# Mutating a nanobody against a DUF1987 protein

The target was a DUF1987 domain-containing protein from a Bacteroidota bacterium.

Target sequence: MDVLKIEPTRHKAGVLLDPDNHYIEFTGFSLPEDAMAFFLPIINWLYEYSNHCKEYIAQGVHLKVNFKLSYYNSASYRAFLEMFHIFAKMQREGLKVTINWYYEAMDSSMQEGGKDLSDIAKIDINLIEIPEKHP

Starting nanobody sequence: QVQLVESGGGLVRPGGSLRLSCAASGSIDDILMVGWYRQAPGKQRELVARIIPDDYTEYADSVKGRFTISRDNAKNAVYLQMNSLKPEDTAVYYCNAKNSPELSDQYWGQGTQVTVSS

Structure prediction before any mutation:
Amino acid sequence: MDVLKIEPTRHKAGVLLDPDNHYIEFTGFSLPEDAMAFFLPIINWLYEYSNHCKEYIAQGVHLKVNFKLSYYNSASYRAFLEMFHIFAKMQREGLKVTINWYYEAMDSSMQEGGKDLSDIAKIDINLIEIPEKHP
Amino acid sequence: QVQLVESGGGLVRPGGSLRLSCAASGSIDDILMVGWYRQAPGKQRELVARIIPDDYTEYADSVKGRFTISRDNAKNAVYLQMNSLKPEDTAVYYCNAKNSPELSDQYWGQGTQVTVSS
């Protein structure tokens, strides 16, 4: 499988899907104008990754997923939920999966979003609070 | 670096209005998200209003229809027009700016006190 990397813009999340290091990262602002066009390659990549799940389990692979978002819209949330279902399926099959969901201390909507995804997809996540910066 | 300075706070009676200003020392054109947060005594700091990319706006449910966030890039400023003020709006109001997709790359003002009382 190839690395999928998307540089962040004002509207599109930064994305890193690294199959060799078993690392997935989302950053920045996710409000793509065409959510299907943006997320379909990402979800297809993740589907292909999950087809290797038995091999990864035998190798003792640990998949690490980091969500470091400042904002996301409802179309992005639906795509994240589909990804969470894929993560949950791989974990139920025996793959070690760690999902870190970062949120700022005052961003209760971001915190609640991660908790909701975890609850709906039935996969535990780490809710990681980023402390307030002092001026 | 960007420095943010809030002004326009004060004491106002219920039903009154205030306009908060946030002056930036650097250009805010490159800033991806700007917003106003507030913290009442003994409570967590909460989002009041923010401008996200392409000038979309978001508001806390408690202020919708009463508060309006805006920015003027030529004046390097962000504003919060607060109408129909209630005692529950009493708090220190903070300006925030994010100039990067990285969560840690953001700036806070020192805050301005708003007190709504009889």

Every structure and binding change described here was computed by a predictive model, not measured.

## 1. Mutant M33W

The predicted affinity of M33W, set against the starting sequence, came out behind. The mutation replaced a flexible CDR1 methionine with a bulky aromatic residue. Neither version could be placed reliably on the target, so no contacts explained the loss.

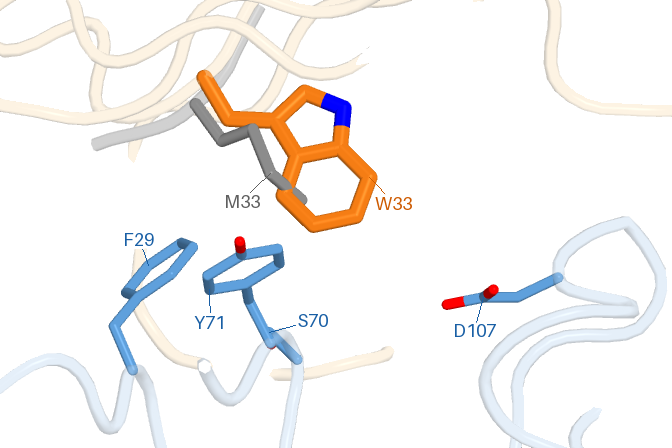
M33W is shown with target Phe29, Ser70, Tyr71 and Asp107, the old side chain in gray, the new one in orange and the target residues in blue. In every panel, a dashed line is a polar contact in that particular model; the description keeps to bonds found in a majority of the models.

## 2. Mutant D30N

Modelled with the target, D30N appeared to be a weaker binder. Asparagine removed a negative charge from CDR1 while keeping a similar shape. The binding geometry remained uncertain, as did the cause of the decline.

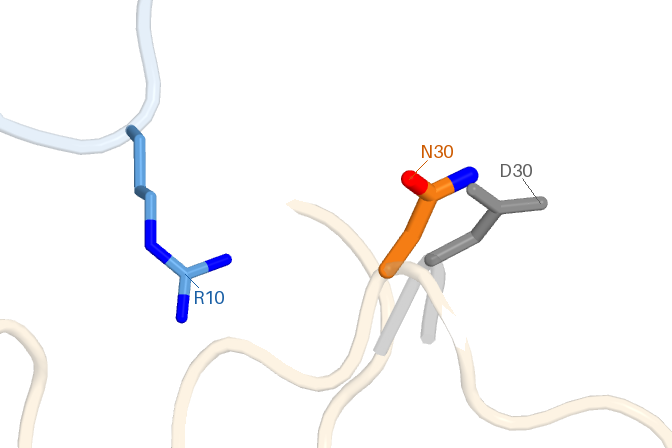
D30N is shown with target Arg10.

## 3. Mutant D54Q

With D54Q, the complex was predicted to be less stable. A longer, neutral side chain in CDR2 still left the nanobody without a dependable orientation or contacts to interpret. The starting design remained the parent sequence.

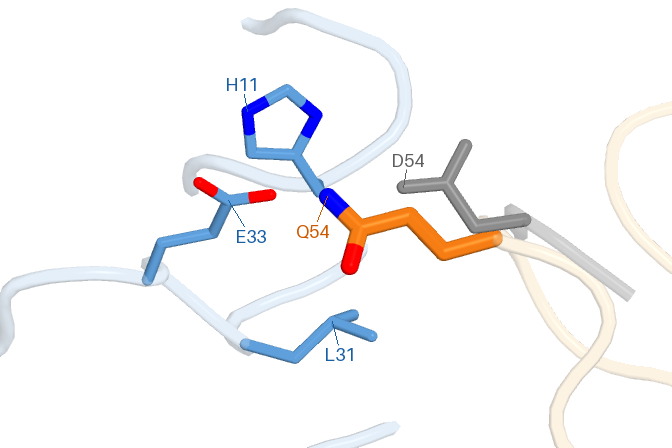
D54Q is shown with target His11, Leu31 and Glu33.

## 4. Mutant P53I

The nanobody carrying P53I was expected to bind more strongly. It now adopted a well-defined position, with Ile53 in CDR2 resting against target Arg10, His11, Phe29 and Leu31. Isoleucine probably offered a better nonpolar surface for this patch, and removing proline may also have freed the loop backbone. This mutant became the parent sequence.

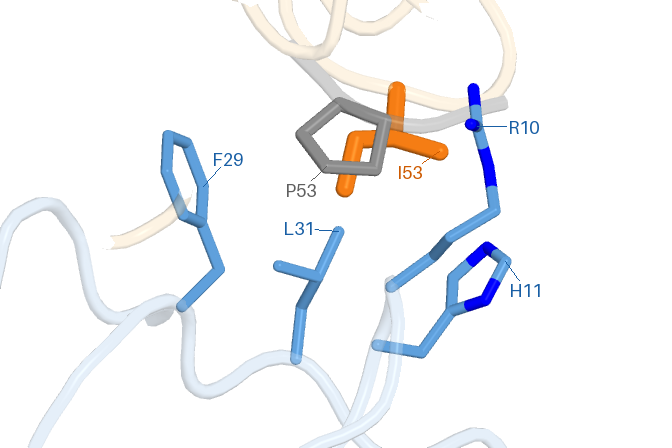
P53I is shown with target Arg10, His11, Phe29 and Leu31.

## 5. Mutant S100Y

In predicted affinity, S100Y fell far behind the parent sequence. Ser100 in CDR3 had only grazed target Phe29, and with tyrosine there the complex could no longer be modelled reliably. The large ring may have been hard to accommodate among the surrounding binder residues as they then stood.

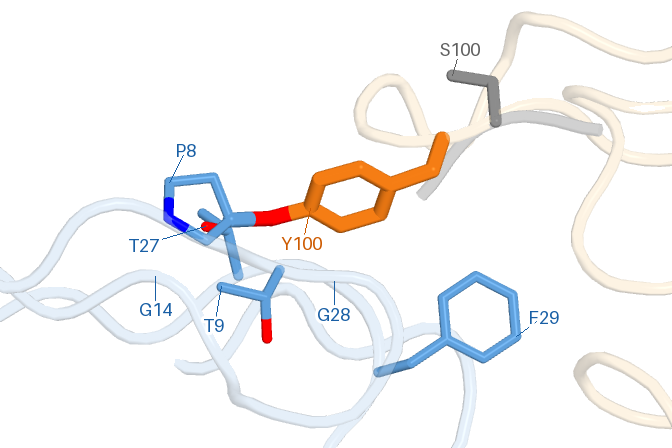
S100Y is shown with target Pro8, Thr9, Gly28 and Phe29.

## 6. Mutant K98N

The modelled K98N mutant looked like a much weaker binder. Lys98 in CDR3 had lain against target Phe29 and formed a salt bridge with target Glu104. Asparagine has neither lysine's long hydrocarbon stem nor its positive charge, which probably explained why no convincing binding geometry remained.

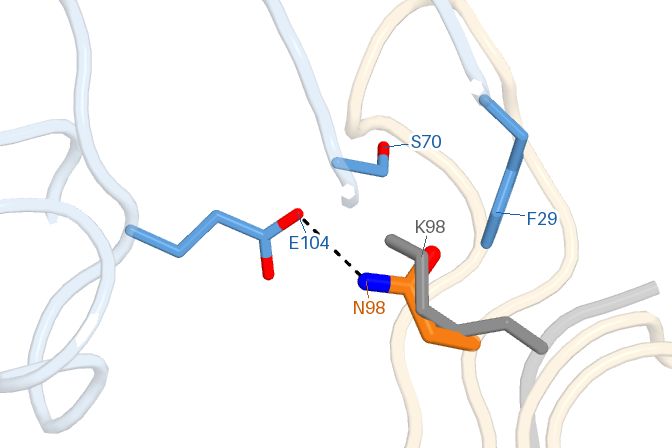
K98N is shown with target Phe29, Ser70 and Glu104.

## 7. Mutant D30Y/I53Q

Once the binder acquired D30Y/I53Q, the computed complex was far less stable, and its arrangement became uncertain. Binder Asp30 had merely brushed target Arg10, whereas Ile53 had covered target Arg10, His11, Phe29 and Leu31. Placing a polar glutamine on that patch was a plausible cause, although the effect of D30Y could not be separated from it.

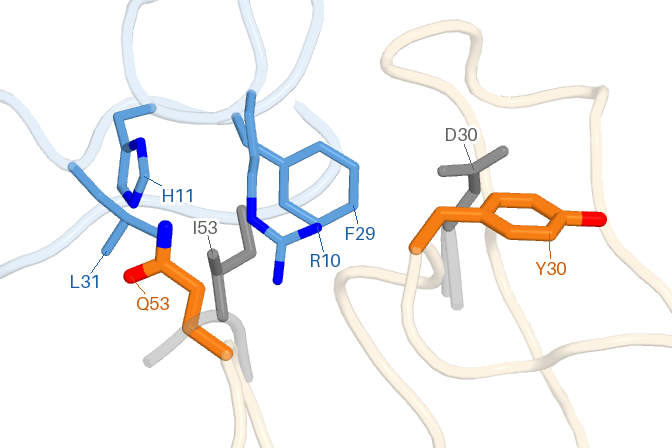
D30Y/I53Q is shown with target Arg10, His11, Phe29 and Leu31.

## 8. Mutant L32F/I52D/P101L

With L32F/I52D/P101L, the nanobody was predicted to bind much less strongly. In the parent sequence, Leu32 had leaned on target Arg10 and Phe29, and Ile52 on target Phe29 and Tyr71. Binder Pro101 had met target Gly28 and made a backbone hydrogen bond to target Ser70.

The mutant had no reliable placement. A charged aspartate beside aromatic rings may have been costly, but any of the mutations could have contributed.

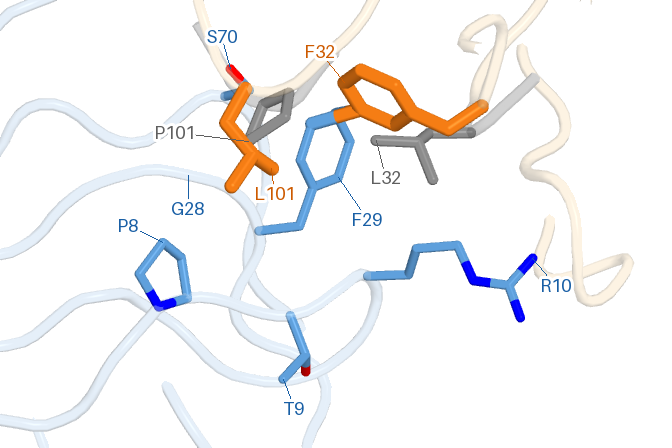
L32F and P101L are shown with target Arg10, Gly28, Phe29 and Ser70.

## 9. Mutant L32V

The computed affinity of L32V trailed that of the parent sequence. Binder Leu32 had reached target Arg10 and Phe29, while the valine version found no well-defined position. Valine is also hydrophobic, but it branches next to the backbone and is shorter, a shape that may have fitted this site poorly.

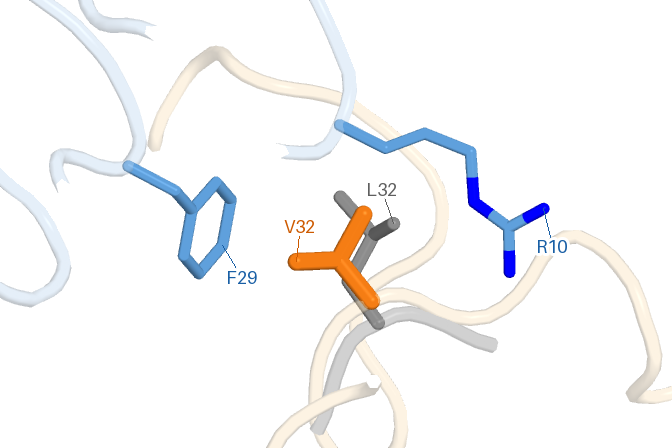
L32V is shown with target Arg10 and Phe29.

## 10. Mutant L32F/P101I

In the modelled complex, L32F/P101I seemed about as good a binder as the parent sequence, which was retained. Binder Phe32 kept the contacts with target Arg10 and Phe29. Binder Ile101 lay against target Pro8 and Gly28 but lacked the hydrogen bond to target Ser70. Elsewhere, binder Lys98 gained contact with that serine, and binder Ile53 lost target Leu31.

These changes may have offset one another. Their tolerance also cast suspicion on I52D in mutant 8, though that mutant had leucine at position 101.

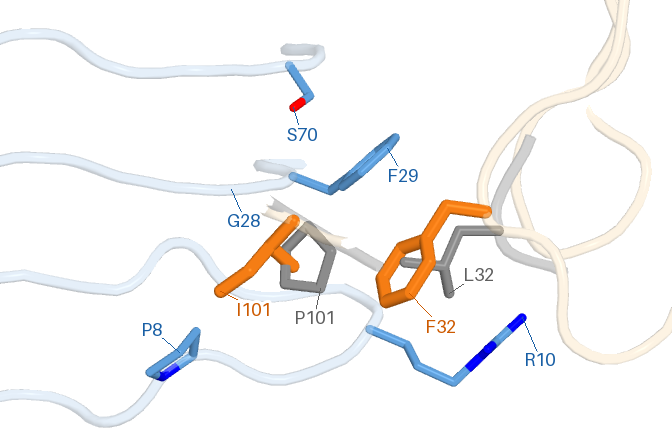
L32F/P101I is shown with target Pro8, Arg10, Gly28, Phe29 and Ser70.

## 11. Mutant L32N/S100Y/E102G

Given L32N/S100Y/E102G, the complex was predicted to be more stable, and all three mutations were carried forward. Binder Asn32 still rested on target Arg10 and Phe29, but added hydrogen bonds to the arginine's side chain and backbone. Binder Tyr100 spread across target Pro8, Thr9, Arg10 and Phe29. Binder Gly102, like the glutamate before it, hardly met target Ser70.

The backbone of binder Ile31 also gained a hydrogen bond to target Arg10, and that of binder Pro101 switched its bond from target Ser70 to the Gly28 backbone. Binder Ile53 lost target Phe29.

S100Y alone had been strongly unfavorable, so its value evidently depended on its companions. Asn32 may have made room for the ring, or Gly102 may have let CDR3 adjust.

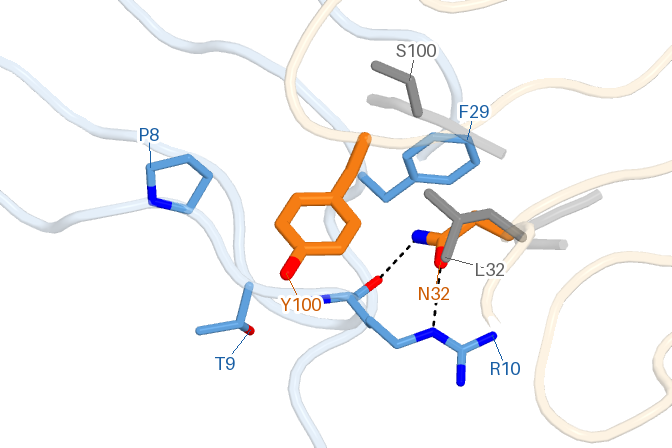
L32N and S100Y are shown with target Pro8, Thr9, Arg10 and Phe29.

## 12. Mutant E58L

After the E58L mutation, the nanobody was expected to bind far less strongly. Glu58 in CDR2 had formed a hydrogen bond with target Tyr71, which a leucine side chain cannot do. Losing this polar contact may have been why the mutant could not be positioned with confidence.

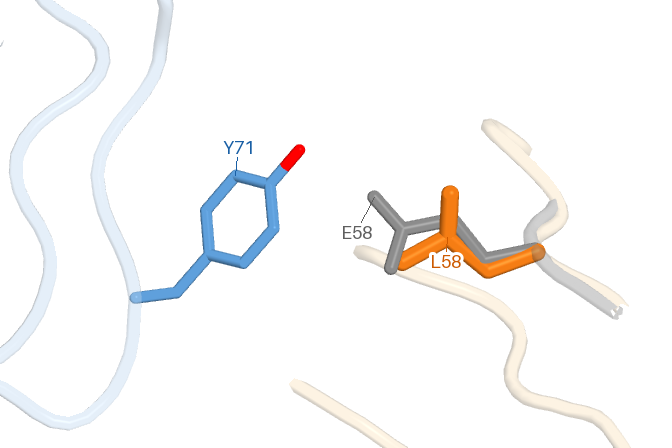
E58L, laid onto the pose of the parent sequence, is shown with target Tyr71.

## 13. Mutant S104L

The predicted affinity of S104L came out ahead, making it the new parent sequence. Ser104 in CDR3 had skimmed target Lys133, and leucine made no consistent contact with the target, so the contacts did not account for the gain.

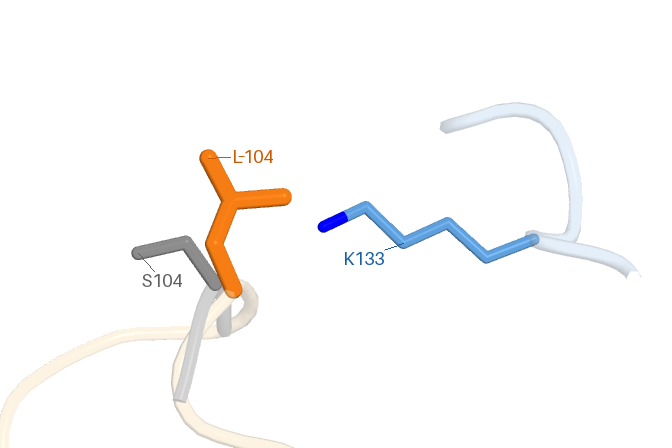
S104L is shown with target Lys133.

## 14. Mutant I28T/D30S/N99T

When modelled, I28T/D30S/N99T appeared to be a weaker binder and was set aside. Binder position 28 still had no lasting contact, while positions 30 and 99 still only grazed target Arg10 and Phe29, respectively.

The losses lay elsewhere. Binder Tyr100 left target Pro8, and hydrogen bonds disappeared between binder Gln44 and the target Ala105 backbone, and between the backbones of binder Pro101 and target Gly28. Together, these peripheral mutations may have shifted how the nanobody sat.

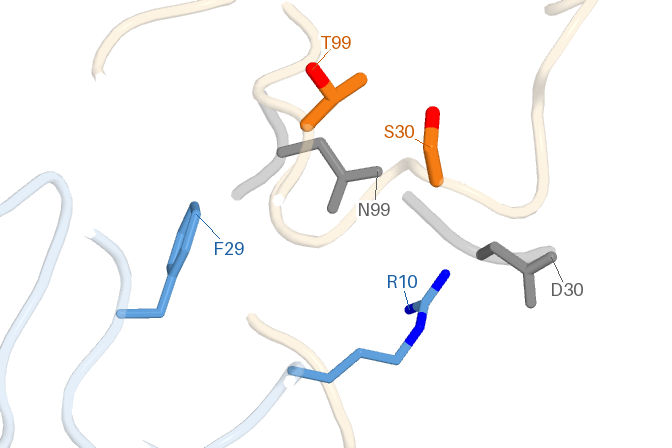
D30S and N99T are shown with target Arg10 and Phe29.

## 15. Mutant Y56T/P101A

With Y56T/P101A in the binder, the computed complex was more stable, and both mutations were kept. Binder position 56 remained in marginal contact with target Tyr71, while Ala101 gave up proline's contact with target Pro8 and its backbone bond to target Gly28.

Binder Arg50 traded contact with target Tyr71 for a salt bridge to target Asp107, binder Asp54 replaced Ile53 against target Leu31, and binder Gln44 lost its bond to target Ala105. The smaller side chains may have allowed a favorable resettling, but neither could be credited alone.

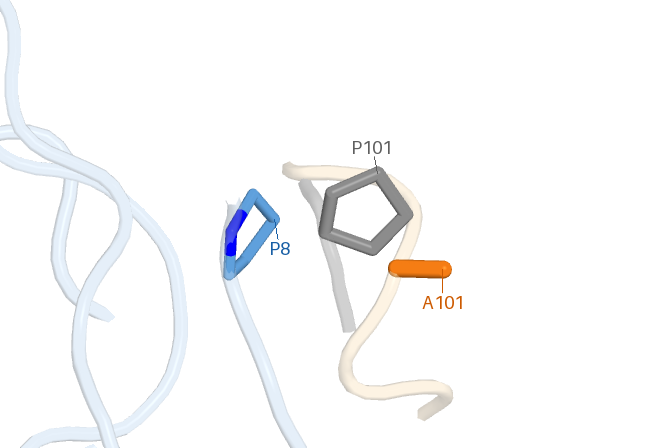
P101A is shown with target Pro8.

## 16. Mutant I31V/L103F

The nanobody bearing I31V/L103F was predicted to bind more strongly. Binder Val31 preserved the backbone hydrogen bond to target Arg10. Whereas binder Leu103 had rested only on target Lys68, Phe103 also reached target Leu69, Tyr102 and Ile130, and binder Leu104 gained contact with target Glu104. The broad aromatic ring plausibly suited this largely nonpolar patch, although it was not tested apart from I31V. Both mutations were kept.

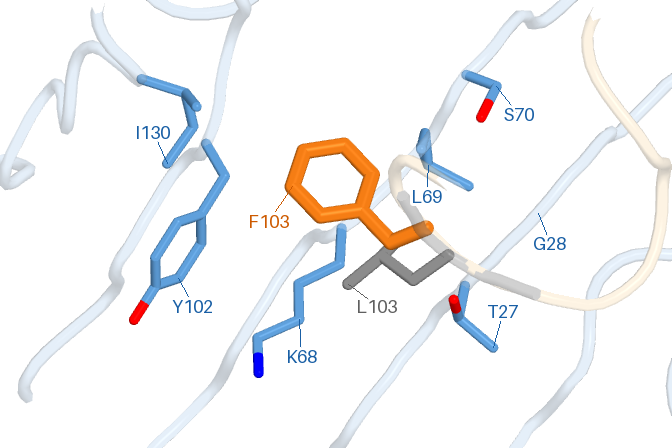
L103F is shown with target Lys68, Leu69, Tyr102 and Ile130.

## What the predictions favored

Mutant 16 was the best design overall. It carried I31V/L32N/P53I/Y56T/S100Y/P101A/E102G/L103F/S104L and was predicted to bind far better than the start, with a confidently modelled interface.

Final sequence: QVQLVESGGGLVRPGGSLRLSCAASGSIDDVNMVGWYRQAPGKQRELVARIIIDDTTEYADSVKGRFTISRDNAKNAVYLQMNSLKPEDTAVYYCNAKNYAGFLDQYWGQGTQVTVSS

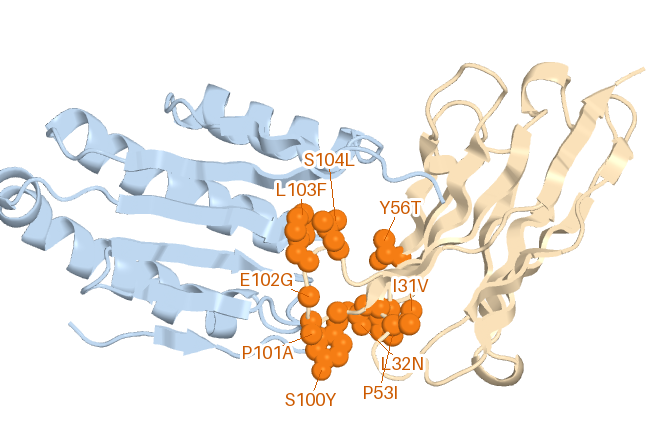
The final complex is shown with the target in pale blue, the binder in pale orange and the side chains that differ from the start as orange spheres.

Around target Arg10 and Phe29, the predictions favored hydrogen bonding combined with close packing. The binder supplied backbone bonds from positions 29 and 31, a small amide at 32, methionine at 33 and a hydrophobic isoleucine at 53. Tyrosine at 100 covered target Pro8 through Arg10, but was favored only alongside L32N/E102G.

Nonpolar contacts extended the interface, with binder Ile52 on target Tyr71 and an aromatic ring at binder position 103 against target Lys68, Leu69, Tyr102 and Ile130. Framework Tyr37, Arg45 and Trp108 gathered around target Met106. Long, positive side chains matched the target's acidic residues, as binder Lys98, Arg50 and Arg45 paired with target Glu104, Asp107 and Glu132, respectively.

The predictions argued against shortening and neutralizing binder Lys98, making Glu58 nonpolar or placing valine at 32, and less conclusively against polar or charged residues at 52 and 53. M33W, D30N and D54Q were also disfavored, though only tested in the starting sequence.